A minibinder for a PucR family transcriptional regulator

The target is a PucR family transcriptional regulator from Eubacteriales, possibly a single domain of it.

Target sequence: ILNKLIDFNKIKSYTGLKFINNDLNISKTSTSMFLHRNTLVYRLEKINEILGFDLKNFENAMIFYLSVKSYFLYKKI

Starting binder sequence: SKEILLLLLRALIEVIRALRSSNNLVDVAAVIERNIDRLEKVKKKVKDKEDKEILKEKIEILRELLKLVKRKRRRERRRRRRRRRRRA

Predicted complex (target, then binder):
């Protein structure tokens, strides 16, 4: 998982975190980000492909959240 | 310090293991809470300002994760209550 985060850009990390903060709800997330649904779905599909798991799964989403938060905070220290 | 970093890594691994193996969000929340409590106790004993700040940041991440898990639990409890209304 951590090796896969090296391939992430800021847009993918931000999109994943916003999705989680909006309860894994595509409609809420697209509205919050001022994106069309299709753009959000495309970005989420790219994230899922890189990670090898589906962010719509709550447990996977929590692992992603923890990994991203720990990785980026570690780098900023 | 290496000791603080190893302690934090252990906490992370325990939480990830719970997320991957547990069928029950009550169990996941309990693992997160136990790790928060453990790290808080260590933070009180640590004198090094840099180590304290690292512990504070990681504890905050775990608190945010715990909030997300607890919110999901509440939604699941509401579904159980509403399911009794849908009798055939």
């Amino acid at each position: 998982i951590l090796n896969k985060l090296i391939d992430f850009n800021k847009i993918k990390s931000y999109t994943g975190l916003k999705f989680i903060n909006n309860d894994l709800n595509i409609s809420k997330t697209s509205t919050s980000m001022f994106l069309h649904r299709n753009t959000l779905v495309y970005r989420l599909e790219k994230i899922n492909e890189i990670l090898g798991f589906d962010l719509k799964n709550f447990e996977n989403a929590m692992i992603f959240y923890l990994s991203v938060k720990s990785y980026f905070l570690y780098k900023k220290i | 310090s290496k000791e603080i970093l190893l302690l934090l890594l252990r906490a992370l691994i325990e939480v990830i293991r719970a997320l991957r193996s547990s069928n029950n969000l009550v169990d996941v929340a309990a693992v997160i809470e136990r790790n928060i409590d453990r790290l808080e106790k260590v933070k009180k004993k640590v004198k090094d300002k840099e180590d304290k700040e690292i512990l504070k940041e990681k504890i905050e991440i775990l608190r945010e994760l715990l909030k997300l898990v607890k919110r999901k639990r509440r939604r699941e409890r509401r579904r159980r209550r509403r399911r009794r209304r849908r009798r055939a």

Every structure and every effect on binding described here is computed, not measured.

In the first trial, Val69Gln likely disfavors complex formation. The binder's Val69, on its third helix, rests against the target's Phe58, and with glutamine the complex can no longer be placed reliably. A polar amide is probably a poor partner for that aromatic ring. The starting design remains the current lead.

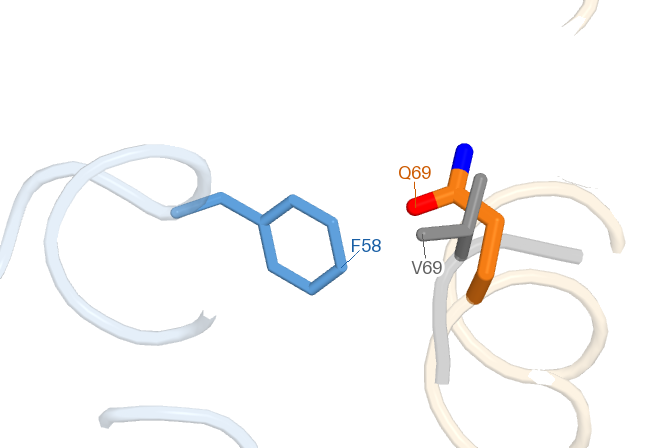
Val69Gln beside target Phe58, with the old side chain in gray, the new one in orange and target residues in blue. The close-ups each come from a single predicted structure, whose polar contacts are dashed; some don't hold up in repeat predictions, and the text doesn't count them.

For Leu68Lys, the computed verdict is inconsequential. The binder's leucine lies against target Ile20, Met62 and Tyr65. Lysine keeps these contacts and adds a hydrogen bond to target Asn21, although the binder shifts. Its long hydrocarbon stem can apparently stand in for leucine. The swap is not kept.

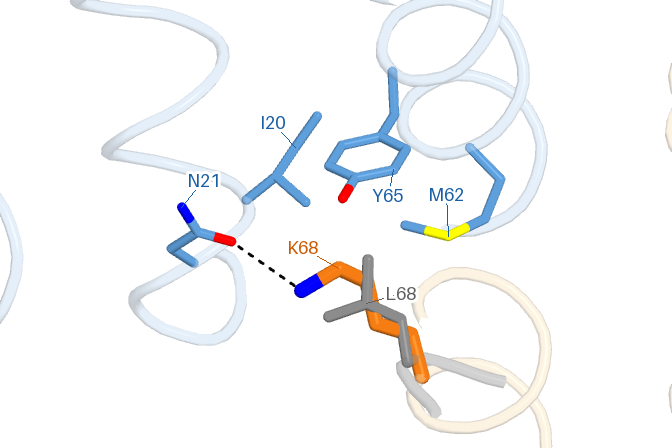
Leu68Lys with target Ile20, Asn21, Met62 and Tyr65.

Introducing Glu64Val and Leu65Trp sharply lowers the binder's predicted affinity. Originally Glu64 meets target Tyr65 and Leu65 meets target Met62, but the variant has no dependable binding position. Tryptophan may be too bulky, though either swap could be responsible. Both are dropped.

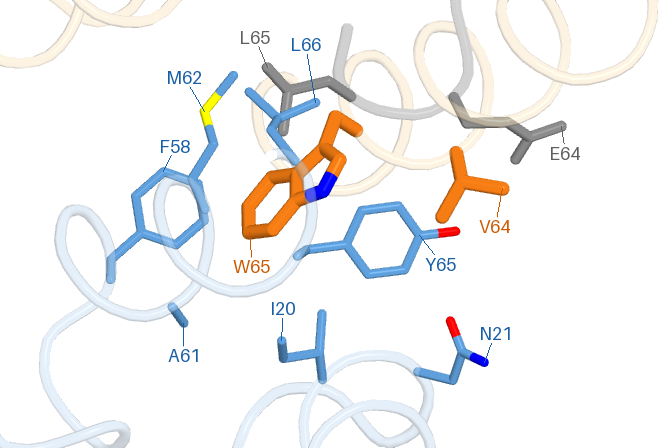
Glu64Val and Leu65Trp near target Phe58, Met62, Tyr65 and Leu66.

Leu65Tyr alone likely disfavors complex formation. The leucine's fit against target Met62 gives way to an uncertain arrangement of the two proteins, which suggests that a rigid ring is hard to accommodate here. Leucine stays.

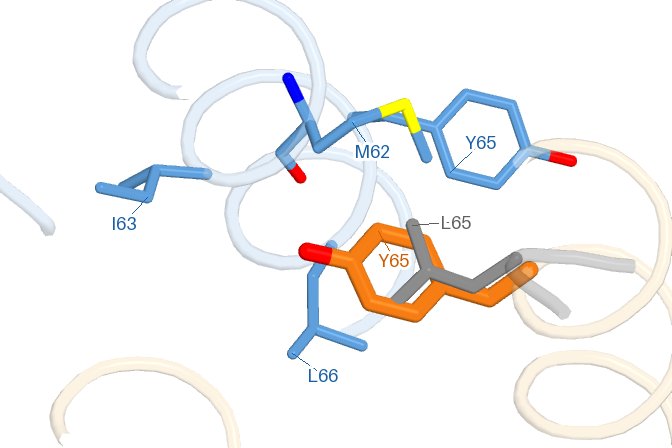
Leu65Tyr with target Met62, Ile63, Tyr65 and Leu66.

The predicted verdict on Leu19Trp with Arg71His is strongly detrimental. Leu19, on the binder's first helix, covers target Met62 and Ile63, while Arg71 forms a salt bridge with target Asp23. The variant cannot be docked with confidence. Crowding by tryptophan and the loss of arginine's charge are both plausible causes, and neither swap is retained.

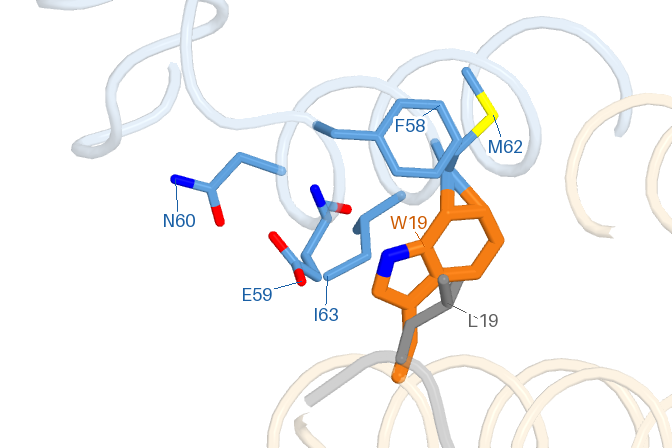
Leu19Trp near target Glu59, Met62 and Ile63.

Introducing Leu65Phe and Arg75Met lowers predicted affinity, and the pair is discarded. The swaps alter the contact with target Met62 and remove a charge that pairs with target Asp23, leaving the binder's placement in doubt. Another aromatic residue at binder position 65 fits the idea of limited room, although its effect is not isolated.

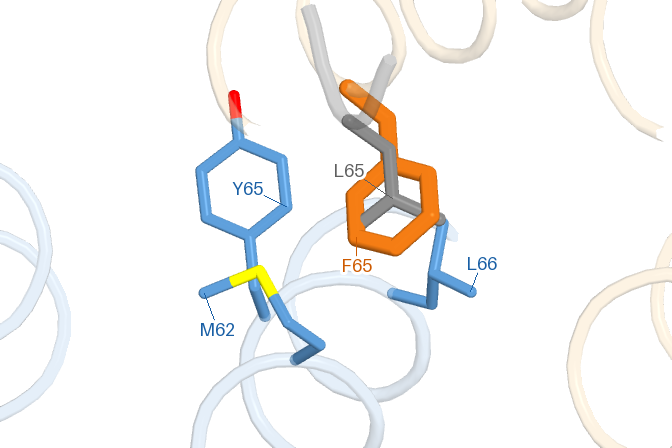
Leu65Phe with target Met62, Tyr65 and Leu66.

Leu19Glu likely disfavors complex formation by a wide margin, and no trustworthy complex emerges. A carboxylate replaces the leucine that covers target Met62 and Ile63. Burying a charge against these nonpolar side chains is probably costly, and the target's nearby Glu59 may repel it. Leucine is retained.

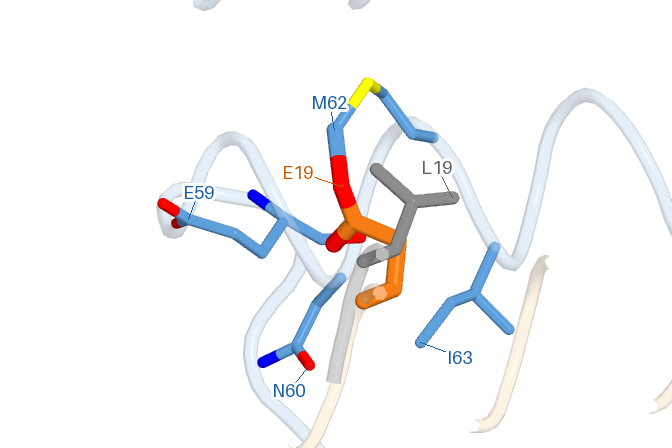
Leu19Glu with target Glu59, Asn60, Met62 and Ile63.

For Leu12Tyr, the predicted effect is negligible. Tyrosine on the binder's first helix preserves leucine's contact with target Leu66 and also reaches target Ser70. Binder Ile16 settles against target Ile63 and Leu66, while binder Ile61 leaves target Leu73. There seems to be room for a ring but no net reward, so the current lead stands.

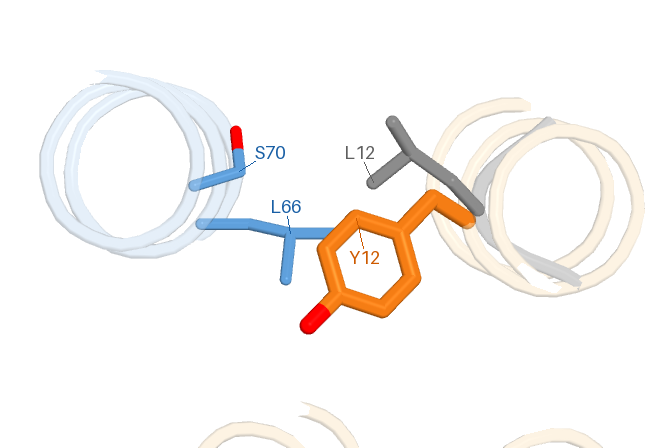
Leu12Tyr with target Leu66 and Ser70.

Introducing Ile16Glu and Leu68Glu greatly lowers predicted affinity. Binder Ile16 only grazes target Leu66, whereas Leu68 sits against target Ile20, Met62 and Tyr65. With both glutamates, the binder has no reliable seat. Glutamate, shorter than the tolerated lysine, may hold its charge too near the nonpolar surface, but the two swaps cannot be judged separately. Both are dropped.

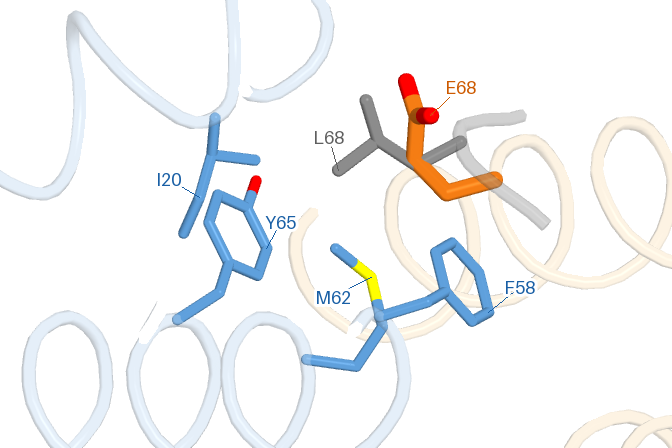
Leu68Glu with target Ile20, Phe58, Met62 and Tyr65.

Glu64Trp with Lys72Arg likely disfavors complex formation. The new side chains keep their predecessors' partners, target Tyr65 and Phe58 respectively, but binder Leu68 loses touch with target Ile20 and Tyr65. The larger residues may disturb the packing between them. The starting design is still the current lead.

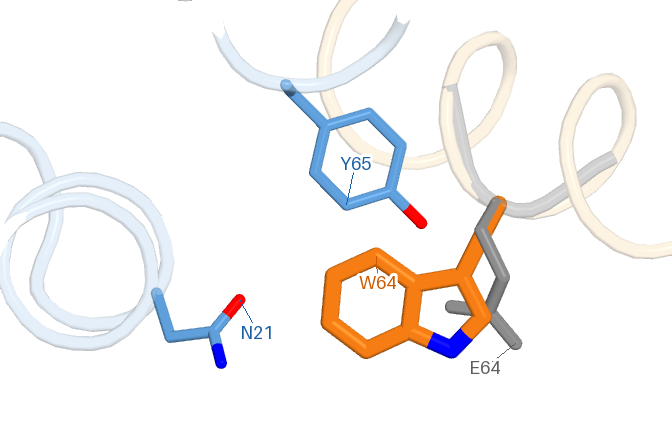
Glu64Trp with target Asn21 and Tyr65.

The computed verdict on Lys58Gln is strongly beneficial. On the binder's third helix, lysine only brushes target Ser70 and Leu73, whereas glutamine hydrogen-bonds to target Ser70 and Tyr74. Binder Leu8 gains contact with Tyr74, and binder Leu12 with both Ser70 and Tyr74, although binder Ile61 and Leu68 part from target Leu73 and Ile20 respectively. Removing a charge with no partner may let the helices settle together. This variant becomes the current lead.

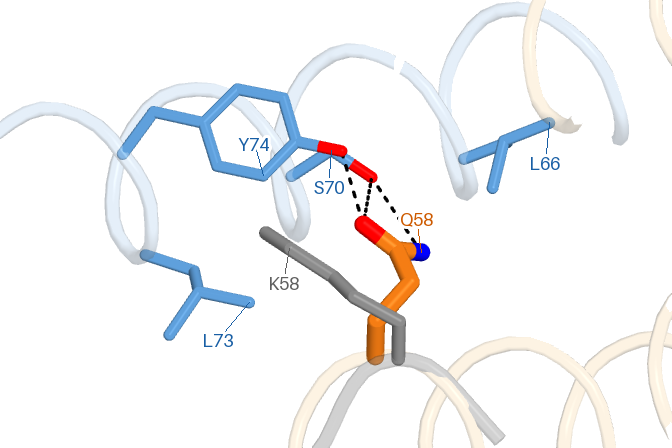
Lys58Gln with target Leu66, Ser70, Leu73 and Tyr74.

Introducing Leu12Tyr and Ile61Ser into this lead sharply lowers predicted affinity. Tyrosine keeps target Leu66 and Ser70 but loses Tyr74, and binder Gln58 loses its hydrogen bond to Ser70. Serine still touches target Lys69, with much less nonpolar surface than isoleucine offers. Leu12Tyr was neutral earlier, but its surroundings have changed, so either swap may contribute. Neither is kept.

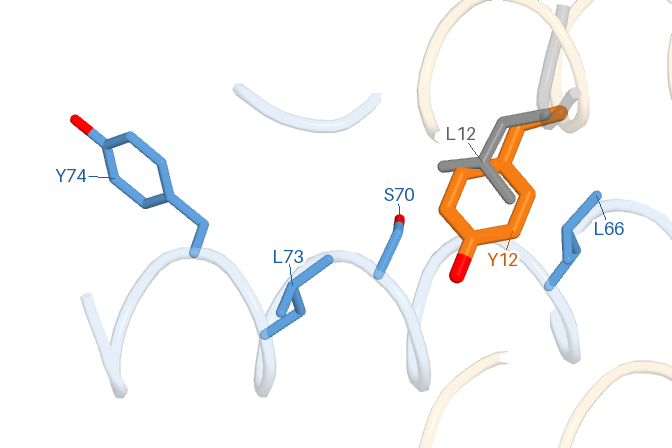
Leu12Tyr with target Leu66, Ser70, Leu73 and Tyr74.

Ile54Asp with Ala88Asn likely favors complex formation. Binder Ile54 touches target Ile77, whereas aspartate lies against target Phe72 and Lys76 and forms a salt bridge with the lysine, which binder Glu57 gives up. Binder Leu5, Leu8 and Leu9 now meet target Lys76, Leu73 and Ile77 respectively. Residue 88, at the binder's tail, has no lasting target contact in either form, so aspartate is the more plausible cause, though it is not tested alone. Both swaps enter the current lead.

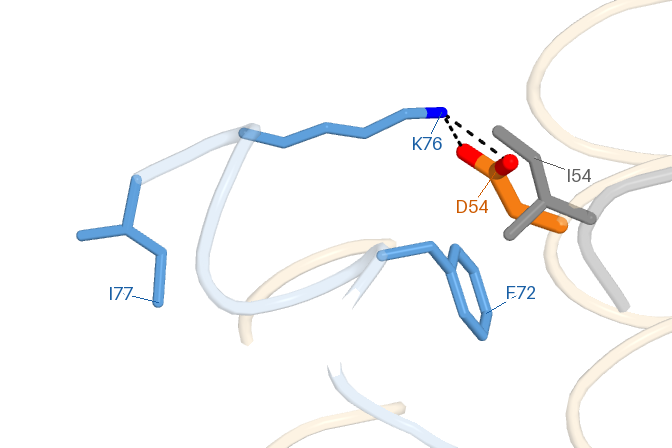
Ile54Asp with target Phe72, Lys76 and Ile77.

For Asn23Thr with Arg75Leu, the computed verdict is inconsequential. Binder residue 23 lies in a loop and makes no steady contact before or after. Leucine at 75 surrenders the salt bridge to target Asp23 and scarcely reaches it, suggesting that this bridge is dispensable. The pair is not adopted.

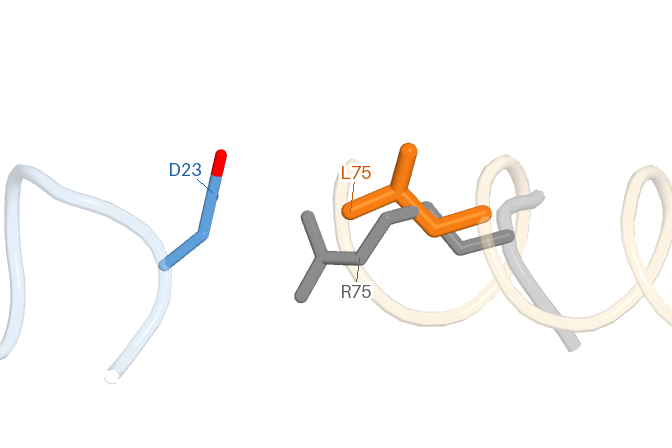
Arg75Leu beside target Asp23.

Introducing Glu50Gln and Arg75Leu leaves predicted affinity about the same. The binder's salt bridges from these positions, to target Lys76 and Asp23 respectively, fade to glancing contacts. Binder Asp54 and Arg71 serve the same target residues and may make up for the loss. The current lead is unchanged.

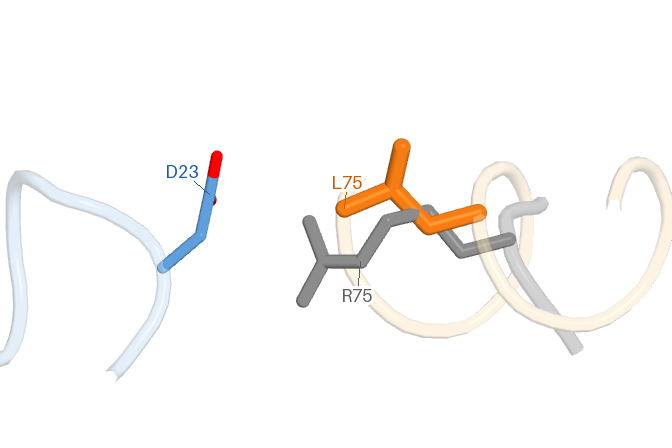
Arg75Leu and the target's Asp23.

Gln58Met with Leu65Val likely leaves complex formation unaffected. Valine retains the leucine's contacts in the current lead, target Met62, Tyr65 and Leu66. Methionine forfeits the hydrogen bond to target Ser70 and only skims that region. Unless the swaps offset each other, the earlier gain at binder position 58 may owe more to removing lysine than to hydrogen bonding. Neither swap is carried forward.

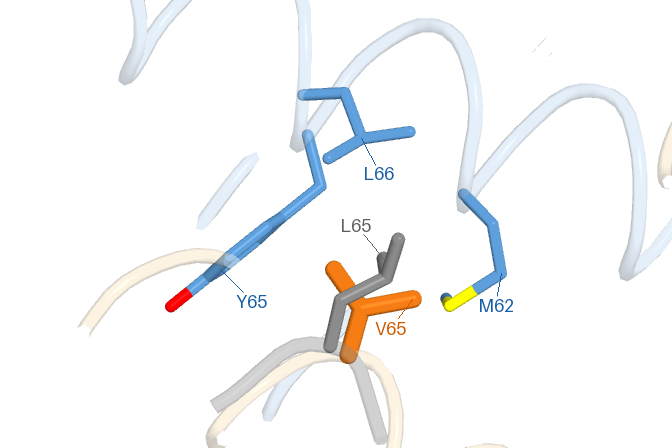
Leu65Val with target Met62, Tyr65 and Leu66.

The predicted verdict on Asp54Gln with Glu57Asp is strongly detrimental. Glutamine loses the salt bridge to target Lys76 and touches Ile77, as the original isoleucine did. The shorter acid at binder position 57 moves from target Phe72 to Leu73, and binder Leu5, Leu8 and Leu9 lose the contacts they gained alongside Asp54. This reversal supports a role for the charge at 54, though Glu57Asp may share the blame. Both are dropped.

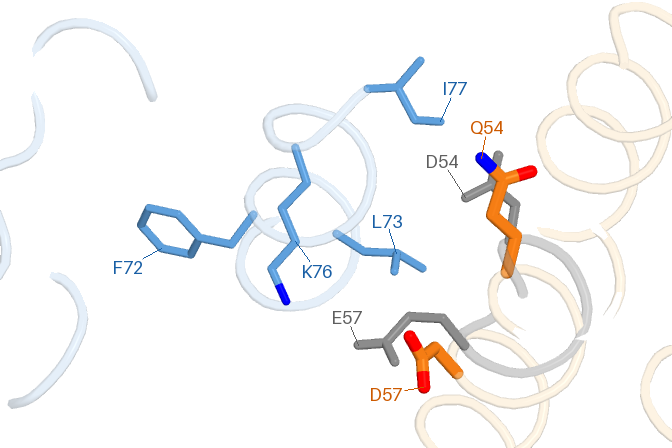
Asp54Gln and Glu57Asp with target Phe72, Leu73, Lys76 and Ile77.

Introducing Glu64Ile and Val69Tyr greatly lowers predicted affinity, and the modelled complex becomes unreliable. In the current lead, Glu64 hydrogen-bonds to target Tyr65 and forms a salt bridge with target Lys69, neither of which isoleucine can do. Tyrosine may also crowd target Phe58, where valine fits. Their shares are unresolved, and neither is kept.

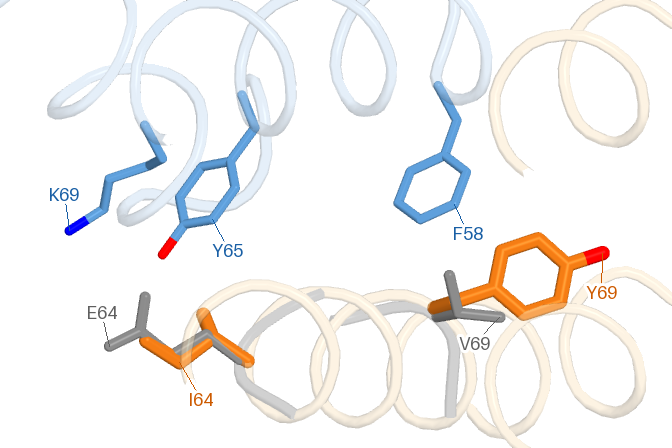
Glu64Ile and Val69Tyr laid onto the earlier design's pose, with target Phe58, Tyr65 and Lys69.

The best design overall carries Lys58Gln, Ile54Asp and Ala88Asn. It is predicted to bind far better than the starting design, with a confidently modelled interface.

Final binder sequence: SKEILLLLLRALIEVIRALRSSNNLVDVAAVIERNIDRLEKVKKKVKDKEDKEDLKEQIEILRELLKLVKRKRRRERRRRRRRRRRRN

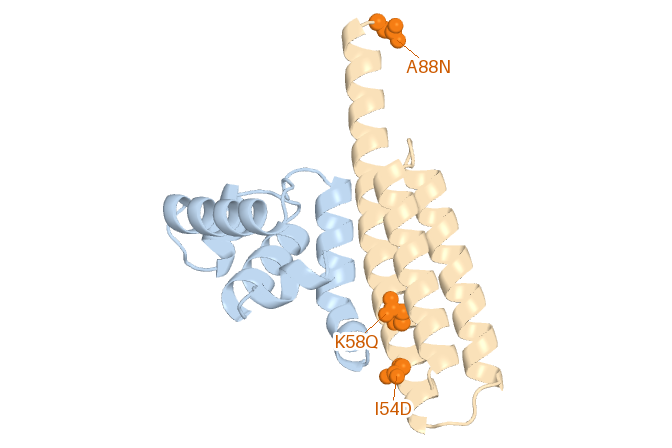
The final complex, with the target in pale blue, the binder in pale orange and side chains that differ from the start as orange spheres.

The predictions favor a binder that covers the target's Phe58, Met62, Ile63, Tyr65 and Leu66 with aliphatic side chains of moderate size. Binder Leu19, Leu65, Leu68 and Val69 form this center, with Leu12 and Ile61 alongside. Valine at 65 and lysine at 68 appear tolerable. Glutamate at 19, tyrosine at 65 and glutamine at 69 are each unfavorable alone, and every variant with an aromatic ring at 19, 65 or 69 fares worse.

Around that center, the predictions favor glutamine over lysine at binder position 58, facing target Ser70, with methionine apparently acceptable. They favor aspartate at 54, facing target Lys76, together with Glu57 and the first-helix leucines at 5, 8 and 9. Glu64 seems worth keeping opposite target Tyr65 and Lys69, although that evidence comes only from paired swaps. The outer salt bridges from binder Glu50 and Arg75 appear optional. On these predictions, the main things to avoid are extra bulk and buried acid in the nonpolar center.